Client: The target is Staphylococcal accessory regulator U: MQIRIGRFISILYRKNQIFLSSVLKPLGLSASEYPILLVLYDDDGLTQEDLTSRLHLDKSAVARAIHSLEEKGFIHKEKDAADQRCNRISLMPPSLEVRPCIMEALDQWNEILMSGMNAEERDAAYQVLIRMTDNVKRR

The starting design is a 68-residue minibinder: MTRKERMRARVKDRFSKKFTKLRRKFRRLIRNASGPESREQLKQEFKEAAYKLWKKFQAALQAVADSN

Backbone model:
């Protein structure tokens, strides 16, 4: 029997986007922007190239999101001291101010997804999703 | 470009240069820190210094807005 999971991935993606947009819009952020902030919260001061690589997103989409975040005051863009052809991206205080709200929204979404699951089921879901993402990142 | 727009641009440029210097200073300090405890303390110091600089920047922008 063949198992196809793509439909479920599509449903989960769309519902996630709807949920996050409802939380992010009042904060002045879009669903296309917050992934950049998430990476920077873990590792601030990355180059634009590093962000594009880690996010596995289209270069022009990342550039548009960075421009939008810069215009809104969430990030600071500067030429790299070692290579002035590269831009480094740093968090600005407004990004730090909204971080708790973003993290709370991510936690709420996670609890929606895993409602009714015990600890073993939650760990299994986590491990399977990690393996799936690893399988596609090498493409 | 109006007088207020030129004033805001100068305030933004000054802030950008100061923030860049602050960020580069702390990047070097954190890179050279002797252990995880020292690294975390430096990250906190950067956040505090960045916040103070941001507050001065906001105050300068407000002064331009109030200047008529």
């Amino acid at each position: 029997m063949q198992i196809r999971i793509g439909r479920f991935i599509s449903i989960l993606y769309r519902k996630n986007q709807i949920f996050l947009s409802s939380v992010l819009k009042p904060l002045g952020l879009s669903a296309s922007e917050y992934p950049i902030l998430l990476v920077l919260y873990d590792d601030d001061g990355l180059t634009q190239e590093d962000l594009t690589s880690r996010l596995h997103l289209d270069k022009s989409a990342v550039a548009r999101a960075i421009h939008s975040l810069e215009e809104k005051g969430f990030i600071h863009k500067e030429k790299d001291a070692a290579d002035q052809r590269c831009n480094r991206i740093s968090l600005m205080p407004p990004s730090l101010e909204v971080r708790p709200c973003i993290m709370e929204a991510l936690d709420q979404w996670n609890e929606i997804l895993m409602s009714g699951m015990n600890a073993e089921e939650r760990d299994a879901a986590y491990q399977v999703l990690i393996r799936m993402t690893d399988n596609v990142k090498r493409r | 470009m109006t007088r207020k727009e030129r004033m805001r641009a100068r305030v933004k440029d000054r802030f950008s240069k100061k923030f860049t210097k602050l960020r580069r200073k702390f990047r070097r300090l954190i890179r050279n820190a002797s252990g995880p405890e020292s690294r975390e303390q430096l990250k906190q110091e950067f956040k505090e210094a960045a916040y103070k600089l941001w507050k001065k920047f906001q105050a300068a922008l407000q002064a331009v807005a109030d200047s008529n």

Where do they meet?

Consultant: On a patch of target strands, loops and helix. From the binder's first helix, Phe15 and Phe19 rest against target Met92, while Thr20, Arg23 and Arg24 make polar contacts with target Asp44, His76, Glu78, Lys79 and Ser90. From its second helix, Trp54 covers target Pro93 and Pro94. All structures and binding changes here are computed, and none is confirmed by measurement. Each step is compared with the reference, the best design so far.

Client: Is binding to the target enhanced by the F19N+T20S+R23Y variant?

Consultant: No, it is predicted to be diminished. In the reference, binder Phe19 lies against target His76, Ser90 and Met92, binder Thr20 hydrogen-bonds to target His76 and Glu78, and binder Arg23 forms a salt bridge with target Asp44. The variant has no reliable placement, and no single replacement can be blamed.

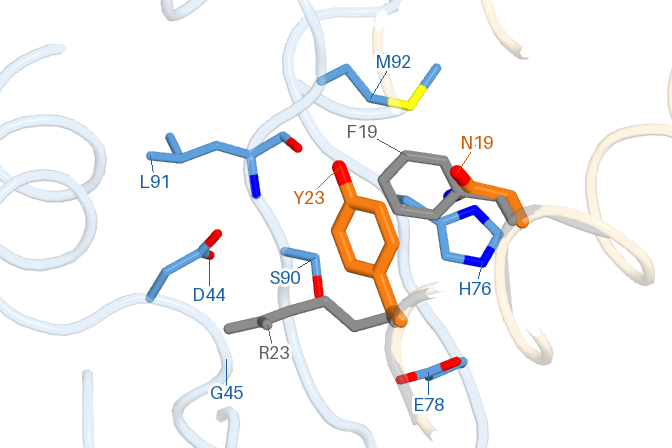
R23Y and F19N laid onto the reference pose, with old side chains gray, new ones orange, and target residues including Asp44, His76 and Met92 blue. Dashes in these pictures mark polar contacts in a single prediction; the text goes by what most predictions agree on, which may be fewer bonds.

Client: Would R23K+W54F strengthen how the binder grips the target?

Consultant: No, it weakens the predicted grip. Lysine keeps the charge of binder Arg23 but offers fewer hydrogen bonds, and phenylalanine has less surface than binder Trp54 to lay over the target's prolines. Either might matter, though the new contacts are uncertain.

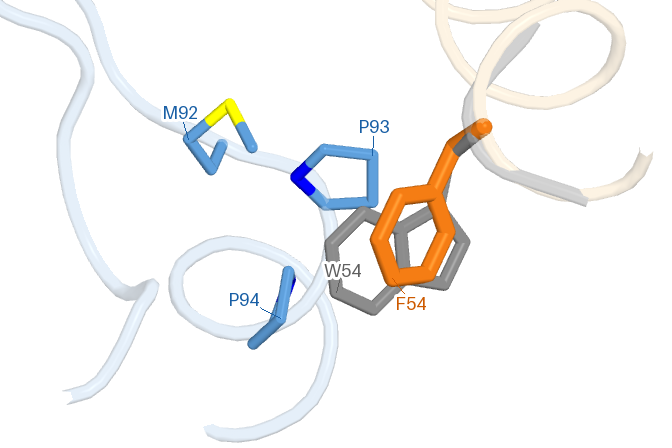
W54F laid onto the reference pose beside target Met92, Pro93 and Pro94.

Client: If F46K+F57E were made, would binding suffer?

Consultant: No, predicted binding would actually improve, and this becomes the reference. On the binder's second helix, Lys46 only grazes target Asp44, as the phenylalanine does, and Glu57 brushes target Met92 from a position that previously has no steady contact. Binder Arg23 trades a backbone hydrogen bond from target Asp44 to Leu91, while binder Phe15 loses its packing and Thr20 its bond to target Glu78. Lysine near an acid may help, but the contacts don't clearly explain the gain.

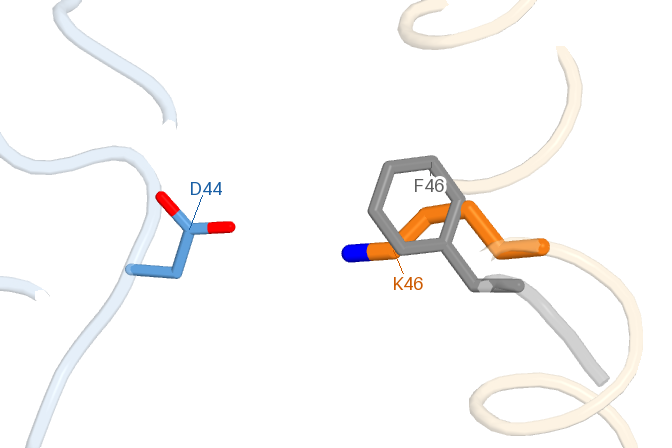
F46K beside target Asp44.

Client: What's the binding verdict on F19I+R24K?

Consultant: Unfavorable: much weaker predicted binding, with no dependable pose. Isoleucine removes the binder's flat ring from target His76 and Met92. Binder Arg24 pairs with target Glu78 and hydrogen-bonds to the backbone of target Lys79, a double role that lysine may struggle to fill.

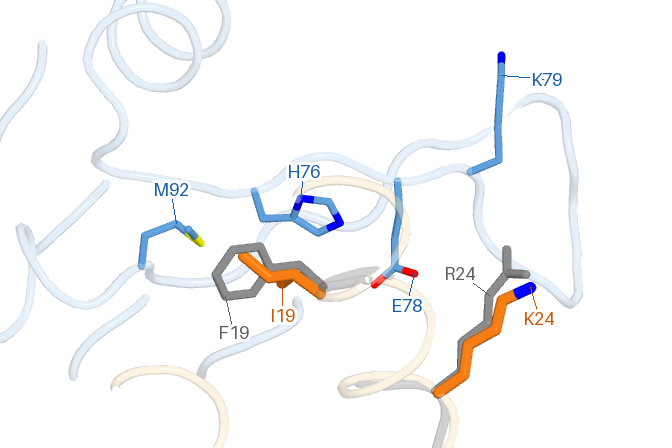
F19I and R24K overlaid on the reference pose, with target His76, Glu78, Lys79 and Met92.

Client: Will S16H+F19R+R27N let the binder engage the target more strongly?

Consultant: No, far less strongly in the prediction. Binder Ser16 scarcely reaches target His76, so it has little contact to lose. The other replacements put a charge where binder Phe19 packs and remove binder Arg27's salt bridge to target Glu78. How the variant would sit is unresolved.

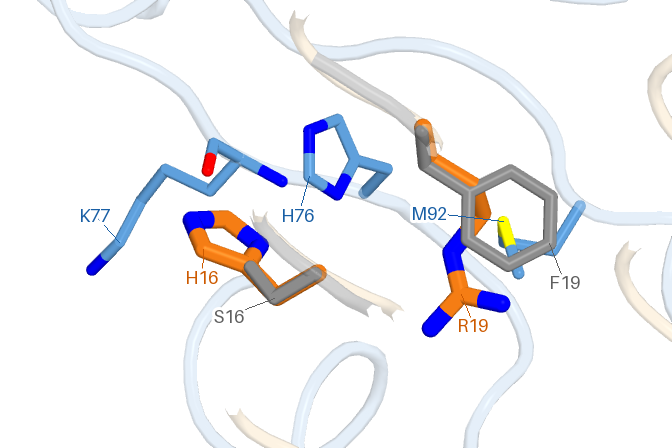
F19R and S16H overlaid on the reference pose near target His76, Lys77 and Met92.

Client: Characterise the binding outcome of R24M.

Consultant: Greatly impaired binding is predicted, and here one replacement is responsible. Methionine is long like binder Arg24, but its side chain can neither pair with target Glu78 nor donate a hydrogen bond to the target's Lys79 backbone. No convincing pose emerges, suggesting that these polar links anchor the helix.

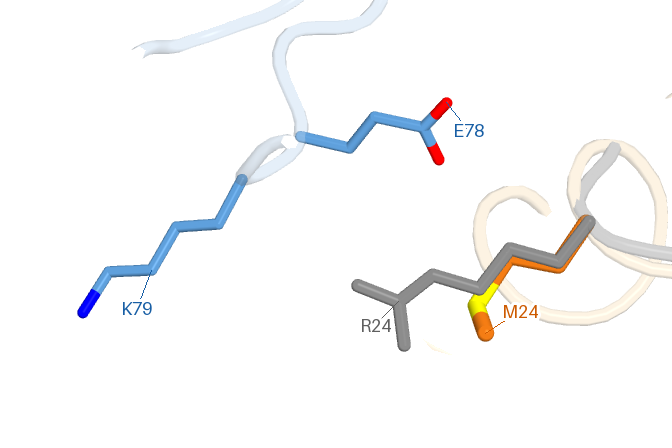
R24M beside target Glu78 and Lys79.

Client: Is binding enhanced by T20H+A50Y?

Consultant: No, it is predicted to be sharply diminished. Binder Thr20 hydrogen-bonds to target His76 and nestles against Glu78, while binder Ala50 just reaches target Pro93. Two larger side chains may crowd the interface, but there is no trustworthy pose to confirm that.

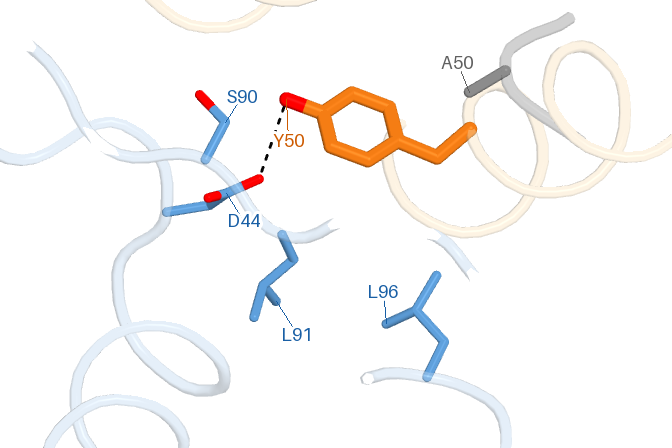
A50Y with target Asp44, Ser90, Leu91 and Leu96.

Client: Would F19L+A50E strengthen the grip?

Consultant: No, the modelled grip is far weaker, and the binder's placement becomes uncertain. Leucine is hydrophobic but may not match the phenyl ring's fit against target His76 and Met92. Binder Glu50 also brings a charge near the target's nonpolar Pro93, so the cause could be either.

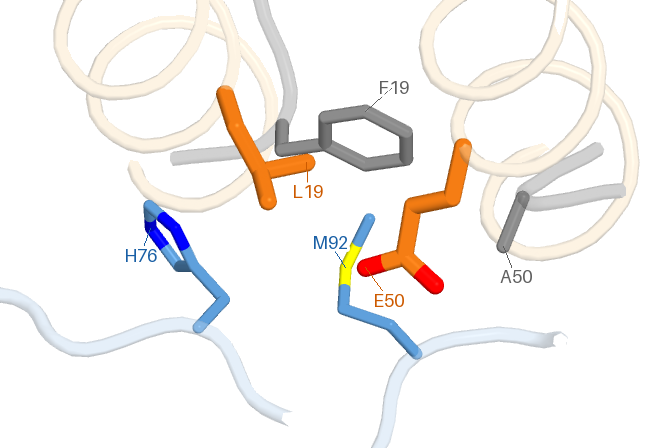
F19L and A50E with target His76 and Met92.

Client: If R23N were made, would binding suffer?

Consultant: No, it is expected to improve greatly, and this becomes the reference. Binder Arg23 hydrogen-bonds to target Ser90 and the Leu91 backbone, whereas Asn23 bonds to target Glu78. On the binder's second helix, Lys46 gains a salt bridge to target Asp44, and Lys47 settles against target Leu96. A shorter, neutral side chain may let both helices seat better.

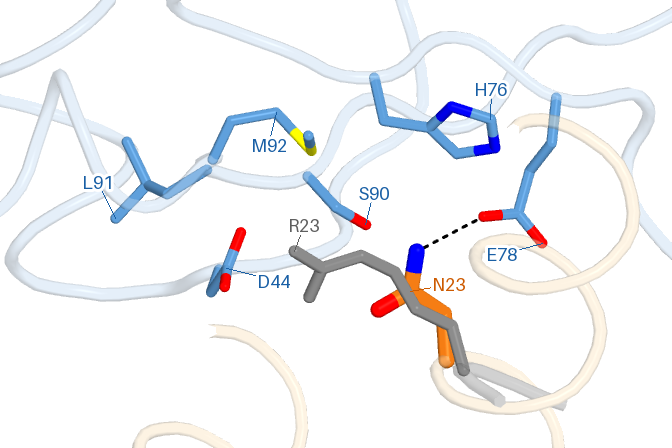
R23N among target Asp44, Glu78, Ser90 and Leu91.

Client: What's the verdict on F19G+R24M?

Consultant: Unfavorable: far weaker computed binding, without a settled pose. Glycine removes the binder's packing against target His76 and Met92 and tends to loosen helices. R24M, already costly alone, gives up the arginine that engages target Glu78, Lys79 and Ala81.

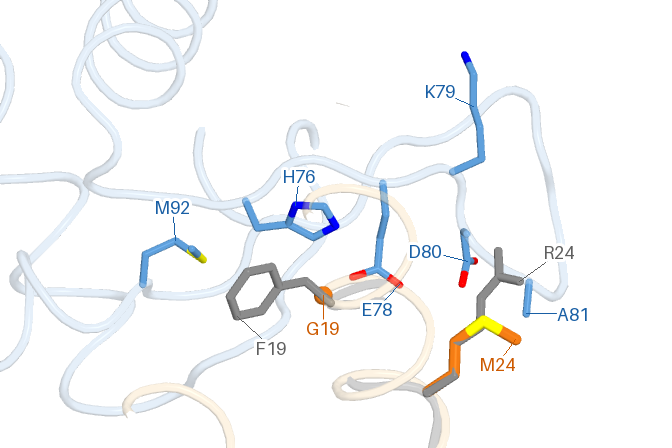
R24M and F19G laid onto the reference pose, with target His76, Glu78, Lys79, Ala81 and Met92.

Client: Will F19H+K46F let the binder engage more strongly?

Consultant: No, much less strongly, by prediction. Binder His19 still lies against target His76 and Met92, but binder Phe46 cannot keep the salt bridge to target Asp44. Binder Lys47 also leaves target Leu96, although binder Asn23 gains a hydrogen bond to target Ser90. The more polar ring, the missing charge or both could be responsible.

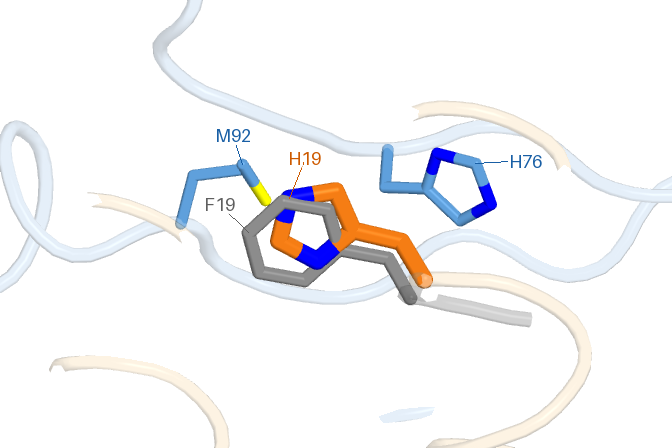
F19H beside target His76 and Met92.

Client: Characterise the outcome of F19A.

Consultant: Severely impaired binding is predicted. Binder Ala19 keeps contact with target His76 but loses Met92. Again binder Lys47 parts from target Leu96, and binder Asn23's new bond to target Ser90 does not compensate. This step isolates position 19 and suggests that it needs enough bulk to span both partners.

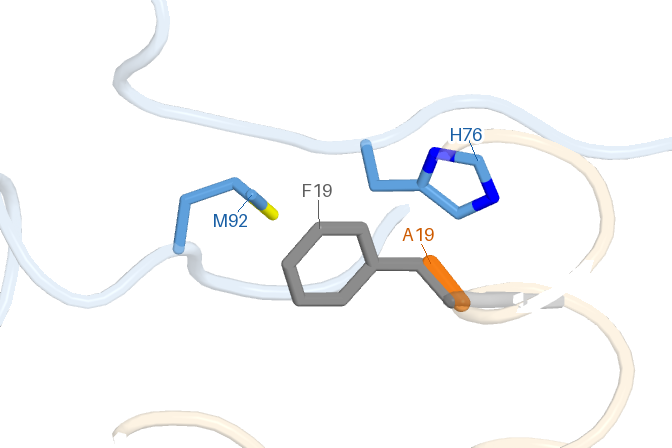
F19A beside target His76 and Met92.

Client: Is binding enhanced by the S16Q+T20R+A50F variant?

Consultant: No, computed binding is greatly diminished. Binder Gln16 gains contacts with target His76 and the Lys77 backbone, and binder Phe50 meets target Met92. However, binder Arg20 lacks threonine's hydrogen bond to target His76, the pose shifts, and binder Arg24 loses target Glu78, Lys79 and Ala81. The added contacts seem a poor trade for those displaced.

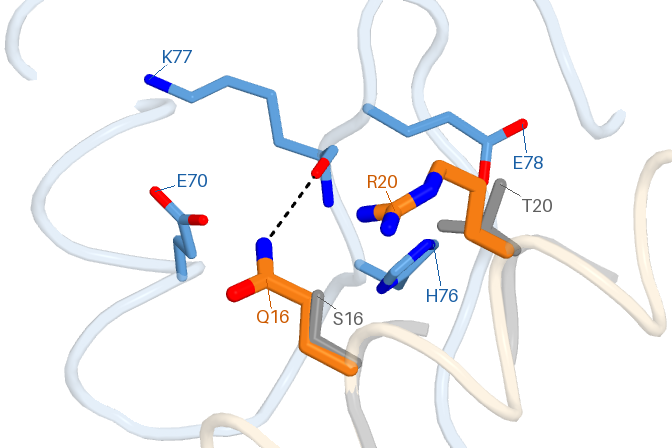
T20R and S16Q with target Glu70, His76, Lys77 and Glu78.

Client: Would N23R+W54Y strengthen the binder's grip?

Consultant: No, it is predicted to weaken the grip greatly, leaving no clear pose. Binder Asn23, bonded to target Glu78, reverts to the less favored arginine. Tyrosine also offers a smaller, more polar face than binder Trp54 to target Pro93 and Pro94, though its share of the loss is unknown.

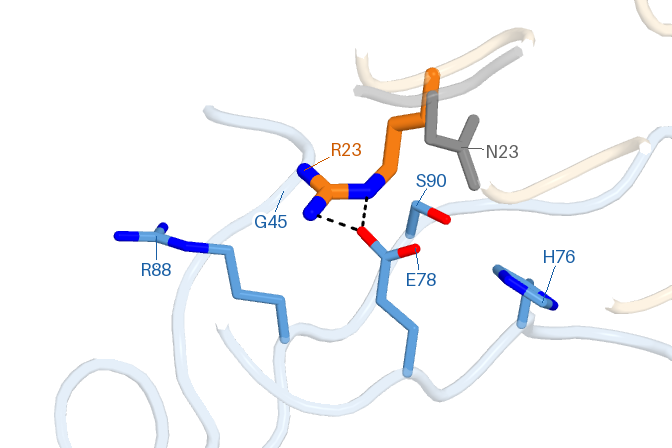
N23R near target His76, Glu78, Arg88 and Ser90.

Client: If N23F+S38D+K47E were made, would binding suffer?

Consultant: No, modelled binding would improve, and all three replacements enter the reference. Binder Phe23 exchanges asparagine's bond to target Glu78 for packing against target His76, Ser90 and Met92, and binder Arg27 gains a hydrogen bond to that serine. Binder Asp38 makes no lasting contact. Binder Glu47 keeps the contact with target Leu96 and may suit nearby target Arg99 better than lysine does. The credit cannot be divided among them.

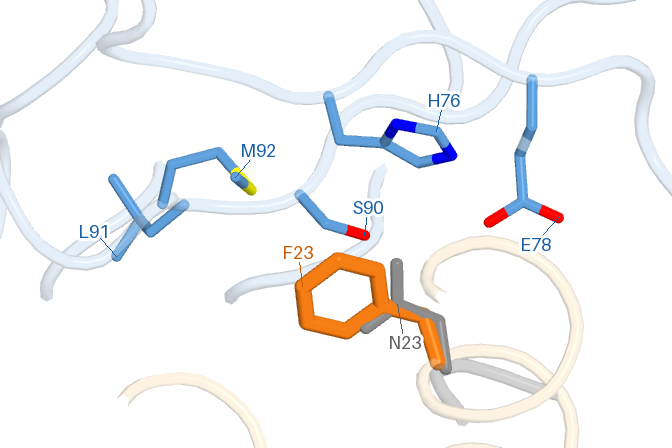
N23F among target His76, Glu78, Ser90 and Met92.

Client: What's the binding verdict on F23R?

Consultant: Unfavorable: much weaker binding is expected. Binder Arg23 recovers its hydrogen bonds to target Ser90 and the Leu91 backbone, but lacks the ring's packing against target His76 and Met92. Binder Arg27 also loses its bond to target Ser90. This patch apparently prefers nonpolar cover to a long, charged side chain.

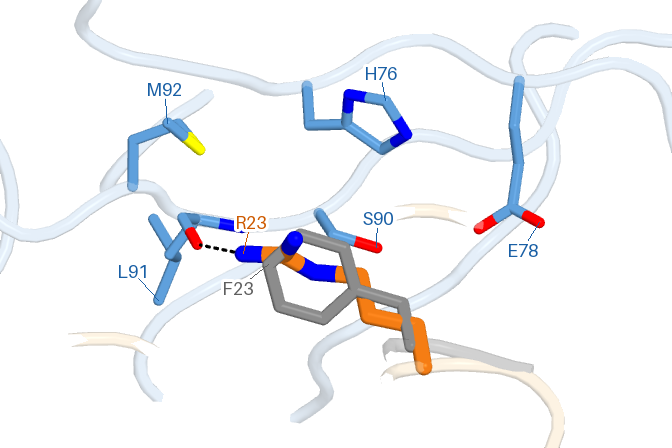
F23R among target His76, Ser90, Leu91 and Met92.

Client: Will S16P+R24W let the binder engage the target more strongly?

Consultant: No, less strongly, according to the prediction. Binder Trp24 still touches target Ala81 but forfeits arginine's links to target Glu78 and Lys79. Binder Pro16, like the serine, only skims target His76, though proline may also strain the helix.

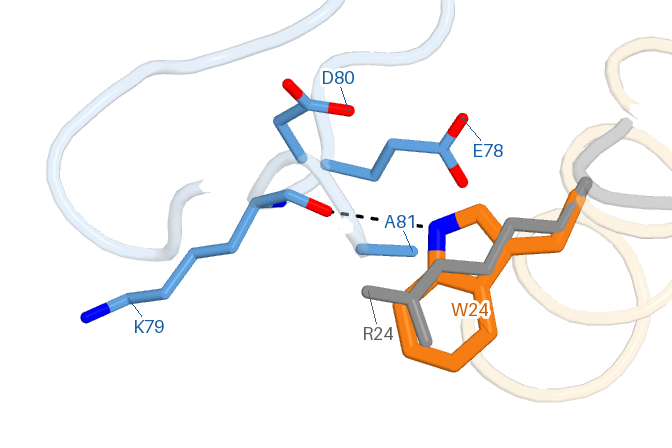
R24W beside target Glu78, Lys79, Asp80 and Ala81.

Client: Which design ranks best overall?

Consultant: The one carrying R23F+S38D+F46K+K47E+F57E relative to the start. It is predicted to bind far better than the starting design, with a confidently modelled interface.

Its sequence is: MTRKERMRARVKDRFSKKFTKLFRKFRRLIRNASGPEDREQLKQEKEEAAYKLWKKEQAALQAVADSN

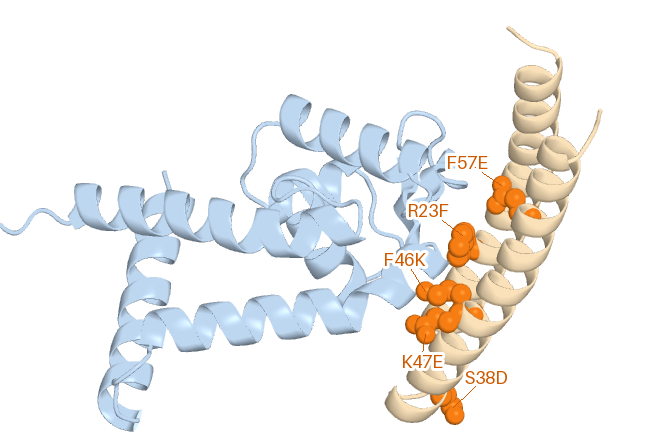
The final complex, with the target pale blue, the binder pale orange and side chains that differ from the start as orange spheres.

Client: What does this target want from a binder?

Consultant: The predictions favor phenylalanines at binder positions 19 and 23, together covering target His76 and Met92, and arginine at 24 to hold target Glu78 and the Lys79 backbone. Single replacements support all three choices, and asparagine also beats arginine at 23.

The other preferences are less certain because they rest on combined replacements. On the binder's first helix, they are a small hydrogen-bonding Thr20 for target His76, and Arg27 for target Glu78 and Ser90. On its second, they are a positive Lys46 facing target Asp44, Glu47 against target Leu96, and a broad Trp54 ring over the target's prolines.

The predictions argue against shrinking binder Phe19, putting arginine at 23 or removing the charge at 24. Variants with larger side chains at binder positions 20 and 50 also fare badly, so extra contacts look worthwhile only if the central ones stay in place.